The target was the PEP-utilising enzyme mobile domain-containing protein from an Acidimicrobiaceae bacterium.

Target sequence: MEKIGTGQKTYDYKIIRGLWKRLEGPEDVLDLMDTGTDGVIAVIRDAGATFLSPIFDDLSGVICTEGTIRSHIGIVSREFQIPGLIAAEFSHEPENGTAIILDGTETTGSIYLAD

Starting minibinder sequence: MSIEELAKTATDPEHKKLLEEFVGVKKQVRERGKEGKLTAVDVLRYSIAHLRVAKVKYVNKARSAGQEKEAEDYEDDYGKLIDETVEEVERLEQ

The predicted pose of the binder on its target:
């Protein structure tokens, strides 16, 4: 498996598999509500992103490039037990729909391409 | 426990009021979804209602644990998020 990124875990989750889905705003959330949230790992810039609230507890995971574990996304990730990666850095961003793995088994959280 | 059950059993008046408001918003979003009428504003209004509940919940939790600095941080951080989201709703409704 190719490792493409790292970040700070929101809690001690294990290995989560899902589909990479970049979301930029509430219109993307509307689209996702129509197509379904099953297996989706939401990818956002802002750990305070408020537009995820309607679908958050249905996601398989969340990745954000900003914020801390005290940010809104960190709080709700722990509350709903949805695996989360904050302050994430990637070597590259895969296309939407790409299968990825969030690996929380080490101190640092990792992102892998699942093939 | 569901949000509806929490609204019935909450003892803090502000928390209870905000829970009741959130229950109403969740119902509206569900109904509009069934009718195919959901909009970006609906998503953001859901988020505002959720954030208001979260703010009171986490501020109260921190204060009950004697963590006043943490409570102030939650109040400020959630306050900013709520204000920014309200501003976005206002822009979309122009």
């Amino acid at each position: 498996m190719e490792k493409i990124g790292t970040g700070q875990k929101t809690y001690d989750y294990k290995i989560i598999r899902g589909l990479w889905k970049r979301l930029e705003g509430p219109e993307d959330v509307l689209d996702l509500m129509d197509t379904g949230t099953d297996g989706v790992i939401a990818v956002i810039r802002d750990a305070g992103a408020t537009f995820l609230s309607p679908i958050f507890d249905d996601l398989s995971g969340v990745i954000c490039t900003e914020g801390t574990i005290r940010s809104h996304i960190g709080i709700v990730s722990r509350e709903f037990q949805i695996p989360g990666l904050i302050a994430a850095e990637f070597s590259h961003e895969p296309e939407n729909g790409t299968a990825i793995i969030l690996d929380g088994t080490e101190t640092t959280g990792s992102i892998y391409l699942a093939d | 426990m569901s949000i509806e059950e929490l609204a019935k059993t909450a003892t803090d008046p502000e928390h209870k009021k905000l829970l009741e408001e959130f229950v109403g918003v969740k119902k509206q979003v569900r109904e509009r979804g069934k009718e195919g009428k959901l909009t970006a504003v609906d998503v953001l209004r859901y988020s505002i209602a959720h954030l208001r509940v979260a703010k009171v919940k986490y501020v109260n939790k921190a204060r009950s644990a004697g963590q006043e600095k943490e409570a102030e941080d939650y109040e400020d951080d959630y306050g900013k998020l709520i204000d920014e989201t309200v501003e976005e709703v206002e822009r979309l409704e122009q």

All structures and outcomes were computed predictions, and nothing was measured at the bench.

## Design 1: position 29

With phenylalanine in place of Val29, the binder was predicted to be far tighter than the starting sequence, which served as the first reference. Valine, on binder helix 2, had made no steady contact with the target. The phenylalanine reached target Met33 and Pro54, while binder Leu38 lost contact with Met33. The larger side chain probably bridged a gap to nonpolar surface that valine could not cover. This design became the reference.

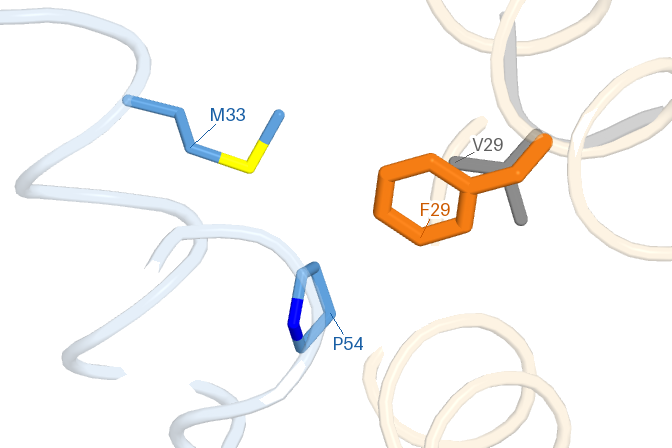
Phenylalanine (orange) in place of binder Val29 (gray), with target Met33 and Pro54 (blue). These views use one predicted model apiece and draw its polar contacts as dashes; a bond that most other predictions lack is treated as absent in the text.

## Design 2: positions 46 and 58

Glutamate in place of Tyr46 and asparagine in place of Tyr58 were set against the reference, and modelled binding was far inferior. Both sites lay on binder helix 3. Tyr46 had rested against target Ser53 and Pro54; glutamate kept the proline contact and hydrogen-bonded to the serine. Tyr58 had covered target Ile75 and hydrogen-bonded to Glu79, whereas asparagine only grazed Ile75. Smaller polar groups apparently could not make up for the lost aromatic surface, though the cost of each substitution was not separated. Neither was kept.

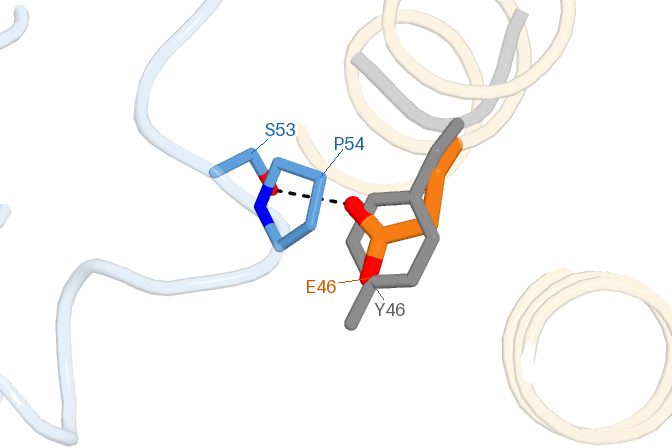
Glutamate in place of binder Tyr46, with target Ser53 and Pro54.

## Design 3: positions 46 and 58

The design with lysine in place of Tyr46 and isoleucine in place of Tyr58 was expected to bind more weakly than the reference. Lysine formed salt bridges with target Asp57 and Asp58 and a hydrogen bond to the Pro54 backbone. Isoleucine still met target Ile75 but could not bond to Glu79. The binder also shifted, gaining contacts elsewhere while its Phe29 left target Met33 and Pro54. Losing that nonpolar patch may have outweighed the new charge pairs. The reference stood.

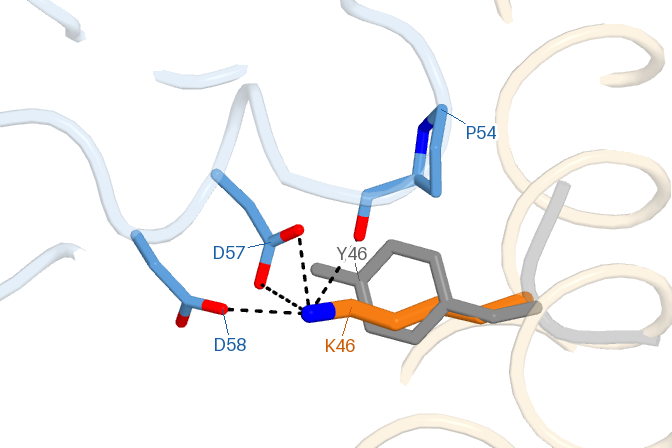
Lysine in place of binder Tyr46, with the old binder laid onto the new pose beside target Pro54, Asp57 and Asp58.

## Design 4: position 29

Methionine in place of Phe29 made the binder looser than the reference in the prediction. It touched target Met33 and Pro54 just as phenylalanine had, so the contacts alone did not explain the drop. A flat, rigid ring may have fitted this surface better than a flexible chain. Phe29 was retained.

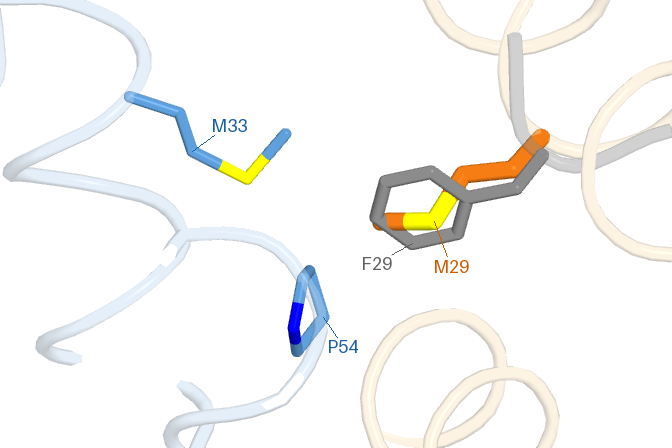
Methionine in place of binder Phe29, with target Met33 and Pro54.

## Design 5: position 44

With tryptophan in place of Leu44, predicted binding stayed about level with the reference. Leucine, on binder helix 3, had leaned on target Pro26, and tryptophan reached Phe51 as well. Meanwhile, binder Ala40 lost target Glu27 and binder Val43 lost target Val29. The extra bulk seemed to redistribute contact without net benefit, and it was not carried forward.

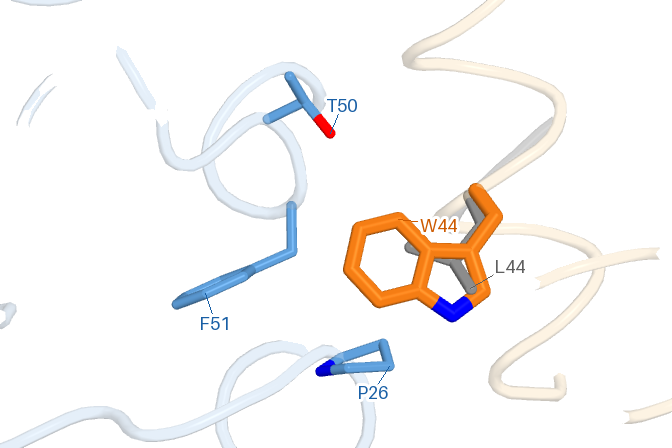
Tryptophan in place of binder Leu44, with target Pro26, Thr50 and Phe51.

## Design 6: positions 43, 47 and 81

For tryptophan in place of Val43, threonine in place of Ser47 and tyrosine in place of Leu81, the computed outcome was a far looser binder than the reference. The complex could not be modelled reliably, leaving the new contacts unknown. Binder Val43 had nestled among target Pro26, Val29, Leu30, Phe51 and Pro54, while binder Ser47 and Leu81 had both met target Thr50. Tryptophan plausibly overfilled the valine's site, but all three substitutions added bulk and any could have contributed. All were dropped.

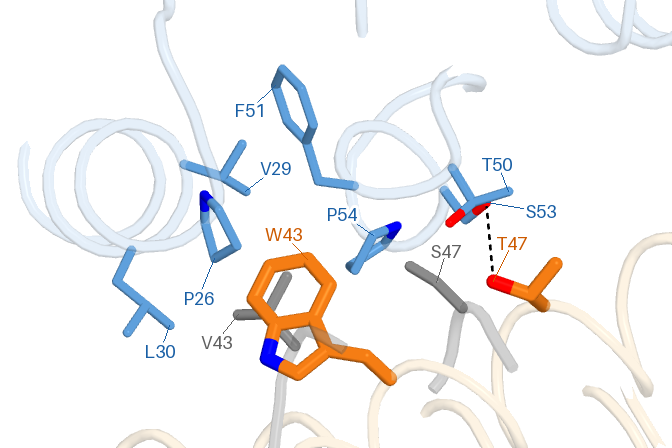
Tryptophan in place of binder Val43 and threonine in place of Ser47, with target residues including Pro26, Leu30, Thr50, Phe51 and Pro54.

## Design 7: position 46

Compared with the reference, serine in place of Tyr46 gave far inferior predicted binding. Serine still touched target Pro54 but no longer reached Ser53, and binder Leu38 regained target Met33. This lone substitution suggested that position 46 needed enough side chain to span both Ser53 and Pro54 in the target loop. The reference kept its tyrosine.

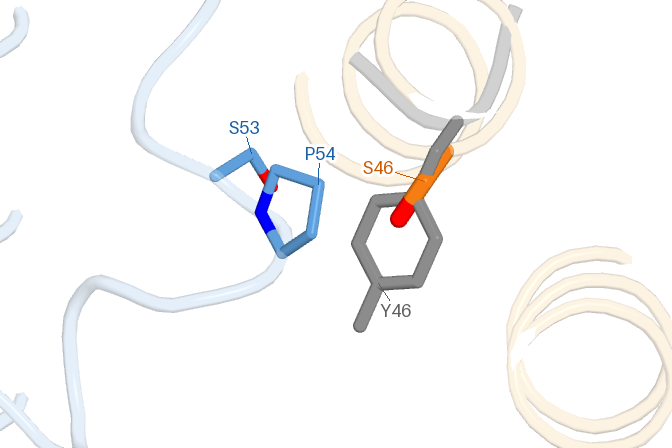
Serine in place of binder Tyr46, with target Ser53 and Pro54.

## Design 8: position 44

Asparagine in place of Leu44 was expected to give binding on par with the reference. The leucine's contact with target Pro26 dwindled to a light touch, and binder Val43 lost target Val29. Since neither a large aromatic nor a small polar residue had mattered much, position 44 probably contributed little. Leucine remained.

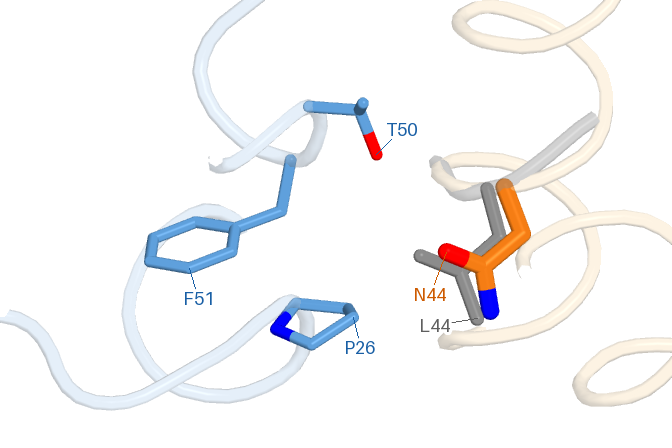
Asparagine in place of binder Leu44, with target Pro26, Thr50 and Phe51.

## Design 9: positions 33 and 50

Phenylalanine in place of both Gly33 and His50 made the modelled binder tighter than the reference. On binder helix 2, glycine had lacked a steady partner, and the new ring lay against target Met33. On helix 3, histidine had hydrogen-bonded to target Ser53; phenylalanine gave up that bond but kept the contact and extended to target His72, Val76 and Phe80. Both rings plausibly buried more nonpolar surface, though neither could be credited alone. The pair was carried into a new reference.

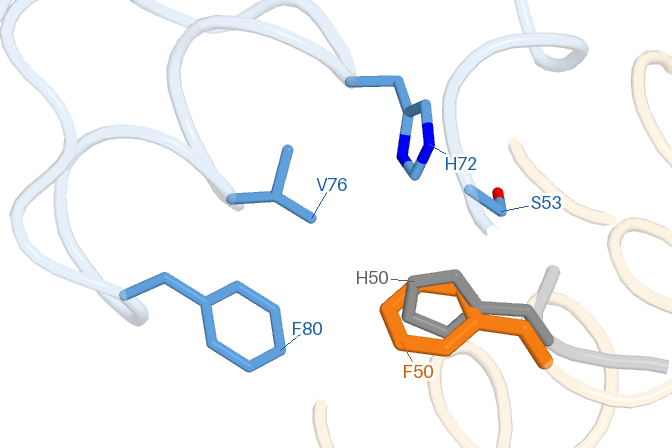
Phenylalanine in place of binder His50, with target Ser53, His72, Val76 and Phe80.

## Design 10: positions 38, 46 and 85

For alanine in place of Leu38, histidine in place of Tyr46 and aspartate in place of Thr85, the predicted outcome was a tighter binder than the reference. In the binder loop, alanine surrendered most of leucine's contact with target Leu30 and Met33. Histidine kept a ring against target Ser53 and Pro54 and added a hydrogen bond to the serine. Aspartate, on helix 4, bonded to target Thr50 as threonine had.

Elsewhere, binder Phe29 gained target Leu30, binder Phe33 gained target Asp34, and binder Ser47 made a further hydrogen bond to target Thr50, although some other contacts lapsed. Better polar pairing with the target loop may have helped, but no substitution was isolated. This design became the reference.

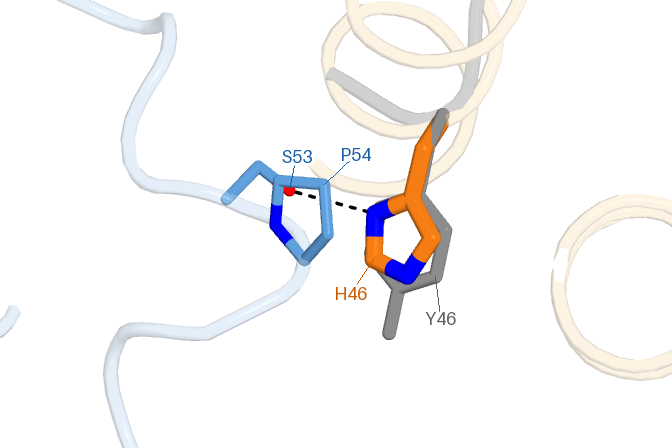
Histidine in place of binder Tyr46, with target Ser53 and Pro54.

## Design 11: positions 40, 50 and 57

With leucine in place of Ala40, tyrosine in place of Phe50 and isoleucine in place of Lys57, computed binding fell far below the reference. All lay on binder helix 3. Position 40 traded target Pro26 for Glu27, and isoleucine abolished the salt bridge to target Glu79. Tyrosine kept the ring's contacts with target His72, Val76 and Phe80 but brought a hydroxyl to a largely nonpolar patch. The lost charge pair, that hydroxyl or leucine's bulk could each have hurt. None was kept.

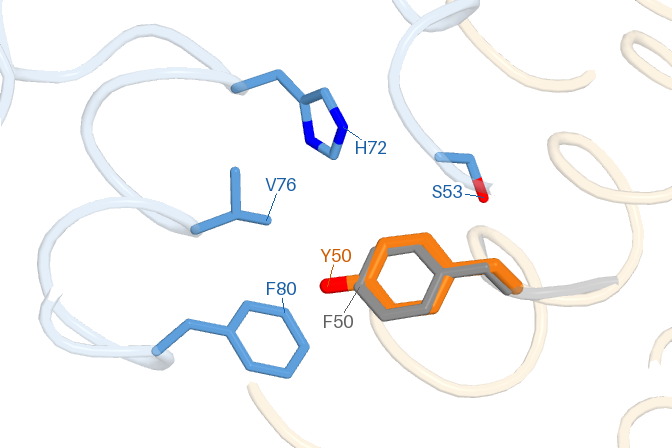
Tyrosine in place of binder Phe50, with target Ser53, His72, Val76 and Phe80.

## Design 12: positions 39 and 40

Tryptophan in place of Thr39 and tyrosine in place of Ala40 were weighed against the reference, and predicted binding was inferior. In the binder loop, tryptophan merely brushed target Leu30, as threonine had. Tyrosine added target Glu27 to alanine's Pro26 contact, while binder Leu44 lost Pro26 and binder Ser47 and Phe50 gained target Ser53. These contacts did not clearly explain the decline. The reference was unchanged.

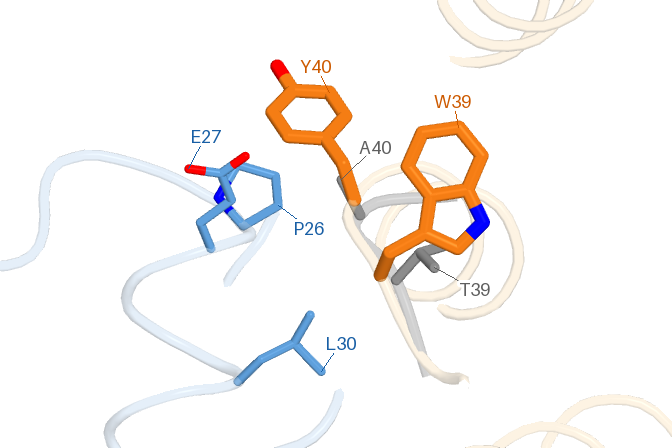
Tyrosine in place of binder Ala40 and tryptophan in place of Thr39, with target Pro26, Glu27 and Leu30.

## Design 13: position 47

The design with alanine in place of Ser47 was expected to bind about as well as the reference. Serine, on binder helix 3, had hydrogen-bonded to the backbone and side chain of target Thr50. Alanine lost those bonds yet stayed against the threonine, suggesting that a compact fit mattered more than the hydroxyl. The reference kept Ser47.

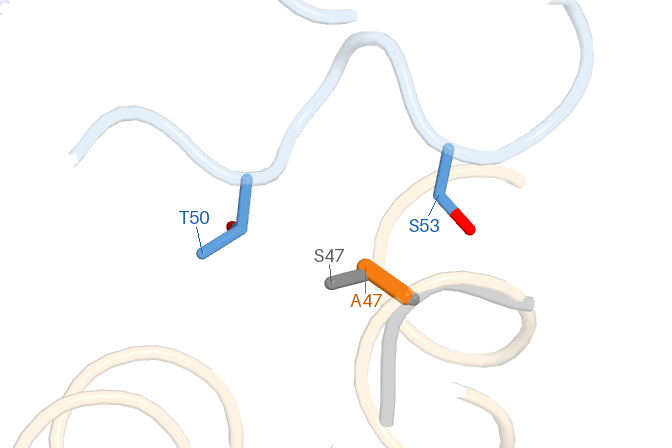
Alanine in place of binder Ser47, with target Thr50 and Ser53.

## Design 14: positions 47 and 81

Tyrosine in place of Ser47 and asparagine in place of Leu81 were predicted to make the binder far looser than the reference. Tyrosine spread over target Thr50, Ser53 and His72 without serine's hydrogen bonds. On helix 4, asparagine lost leucine's hold on target Thr50 and His72. Binder Leu51 also left Thr50, and binder Tyr78 lost its hydrogen bond to His72. Crowding at position 47, lost nonpolar contact at 81, or both could have been responsible. The pair was discarded.

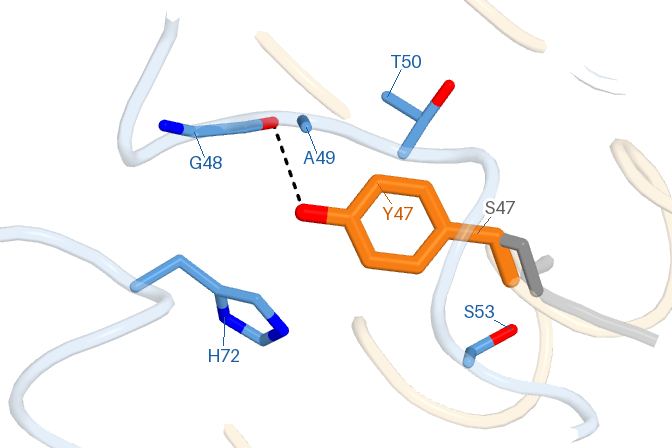
Tyrosine in place of binder Ser47, with target Gly48, Ala49, Thr50, Ser53 and His72.

## Design 15: positions 29 and 57

With isoleucine in place of Phe29 and leucine in place of Lys57, modelled binding went down from the reference. Neither new residue made steady contact, so the ring's coverage of target Leu30, Met33 and Pro54 disappeared along with the salt bridge to target Glu79. Hydrophobicity alone seemed a poor replacement for reach or charge, although the two effects were not separated. The reference stood.

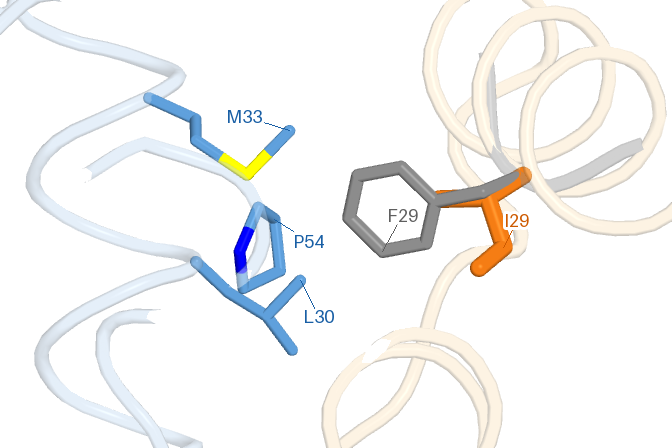
Isoleucine in place of binder Phe29, with target Leu30, Met33 and Pro54.

## Design 16: positions 33, 50 and 51

For alanine in place of Phe33, tyrosine in place of Phe50 and glutamate in place of Leu51, the prediction was a far looser binder than the reference. Alanine only skimmed target Met33, where the ring had covered Met33 and Asp34. Tyrosine again kept phenylalanine's partners. Glutamate added a hydrogen bond to leucine's contact with target Thr50, while binder Ser47 lost one to that residue. Reduced nonpolar coverage and the cost of stripping water from polar groups were both plausible causes. Nothing was carried forward.

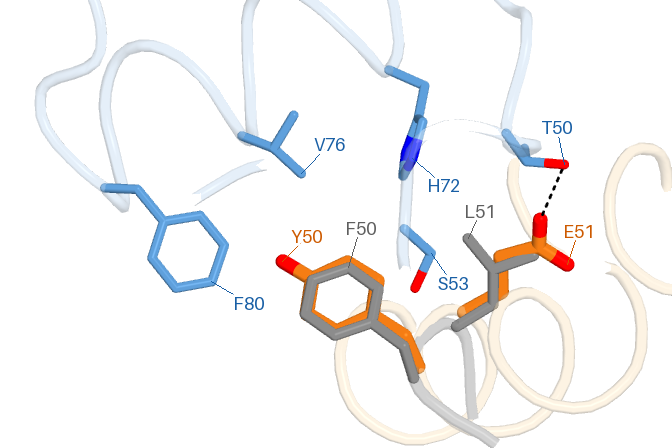
Tyrosine in place of binder Phe50 and glutamate in place of Leu51, with target Thr50, Ser53, His72, Val76 and Phe80.

## Design 17: positions 29, 33 and 81

Tyrosine in place of Phe29, asparagine in place of Phe33 and threonine in place of Leu81 were set against the reference, and computed binding was far inferior. No trustworthy placement of the binder emerged. The old rings had together covered target Leu30, Met33, Asp34 and Pro54, and the leucine had met target Thr50 and His72. Making all three sites more polar may have undermined those contacts, but there was no reliable structure to confirm it. The substitutions were dropped.

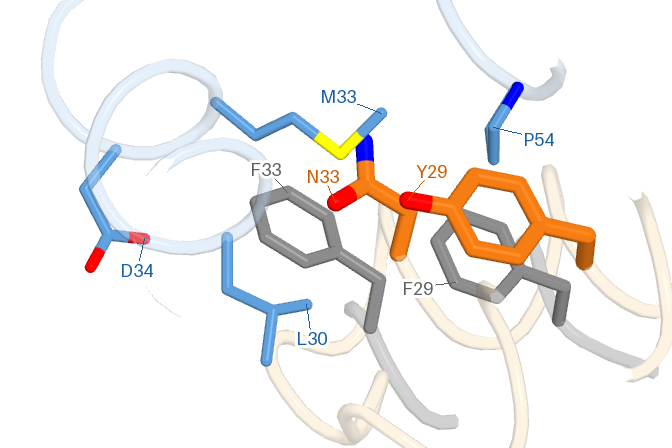
Tyrosine in place of binder Phe29 and asparagine in place of Phe33, with target Leu30, Met33, Asp34 and Pro54.

## The final design

Design 10 was the best overall, with a confidently modelled interface and far stronger predicted binding than the start. It carried Phe29, Phe33, Ala38, His46, Phe50 and Asp85.

Final sequence: MSIEELAKTATDPEHKKLLEEFVGVKKQFRERFKEGKATAVDVLRHSIAFLRVAKVKYVNKARSAGQEKEAEDYEDDYGKLIDEDVEEVERLEQ

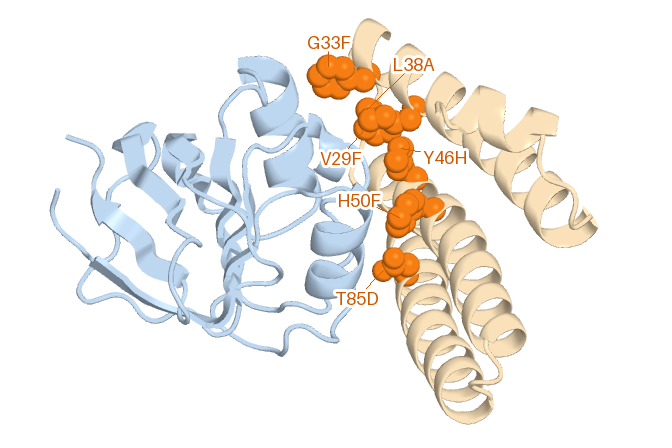
The whole final complex, with the target pale blue, the binder pale orange and side chains that differ from the start as orange spheres.

## What the predictions favored

The predictions favored phenylalanine at binder position 29, reaching target Leu30, Met33 and Pro54. This was the clearest single gain, and neither valine nor methionine matched it. Phenylalanines at binder positions 33 and 50 helped as a pair, the first over target Met33 and the second against target His72, Val76 and Phe80. Binder position 46 did best with a ring, tyrosine or histidine, across target Ser53 and Pro54.

The better designs also kept compact residues at binder positions 43 and 47: valine beside target Pro26 and Phe51, and serine or alanine beside target Thr50. They retained binder Leu51, Leu81 and a hydrogen-bonding residue at 85 around that threonine, binder Tyr58 and Tyr78 against target Ile75, and binder Lys57 opposite target Glu79. Of these, only position 47 was varied alone, so the other preferences were less certain. Binder position 44 tolerated very different side chains.

The predictions disfavored shrinking binder position 46 to serine. They also went against combinations that added bulk at 39, 40, 43 or 47, put more polar residues at 29, 33, 50, 51 or 81, or removed Lys57 or Tyr58. New hydrogen bonds and salt bridges did not rescue designs that gave up well-fitted aromatic contacts.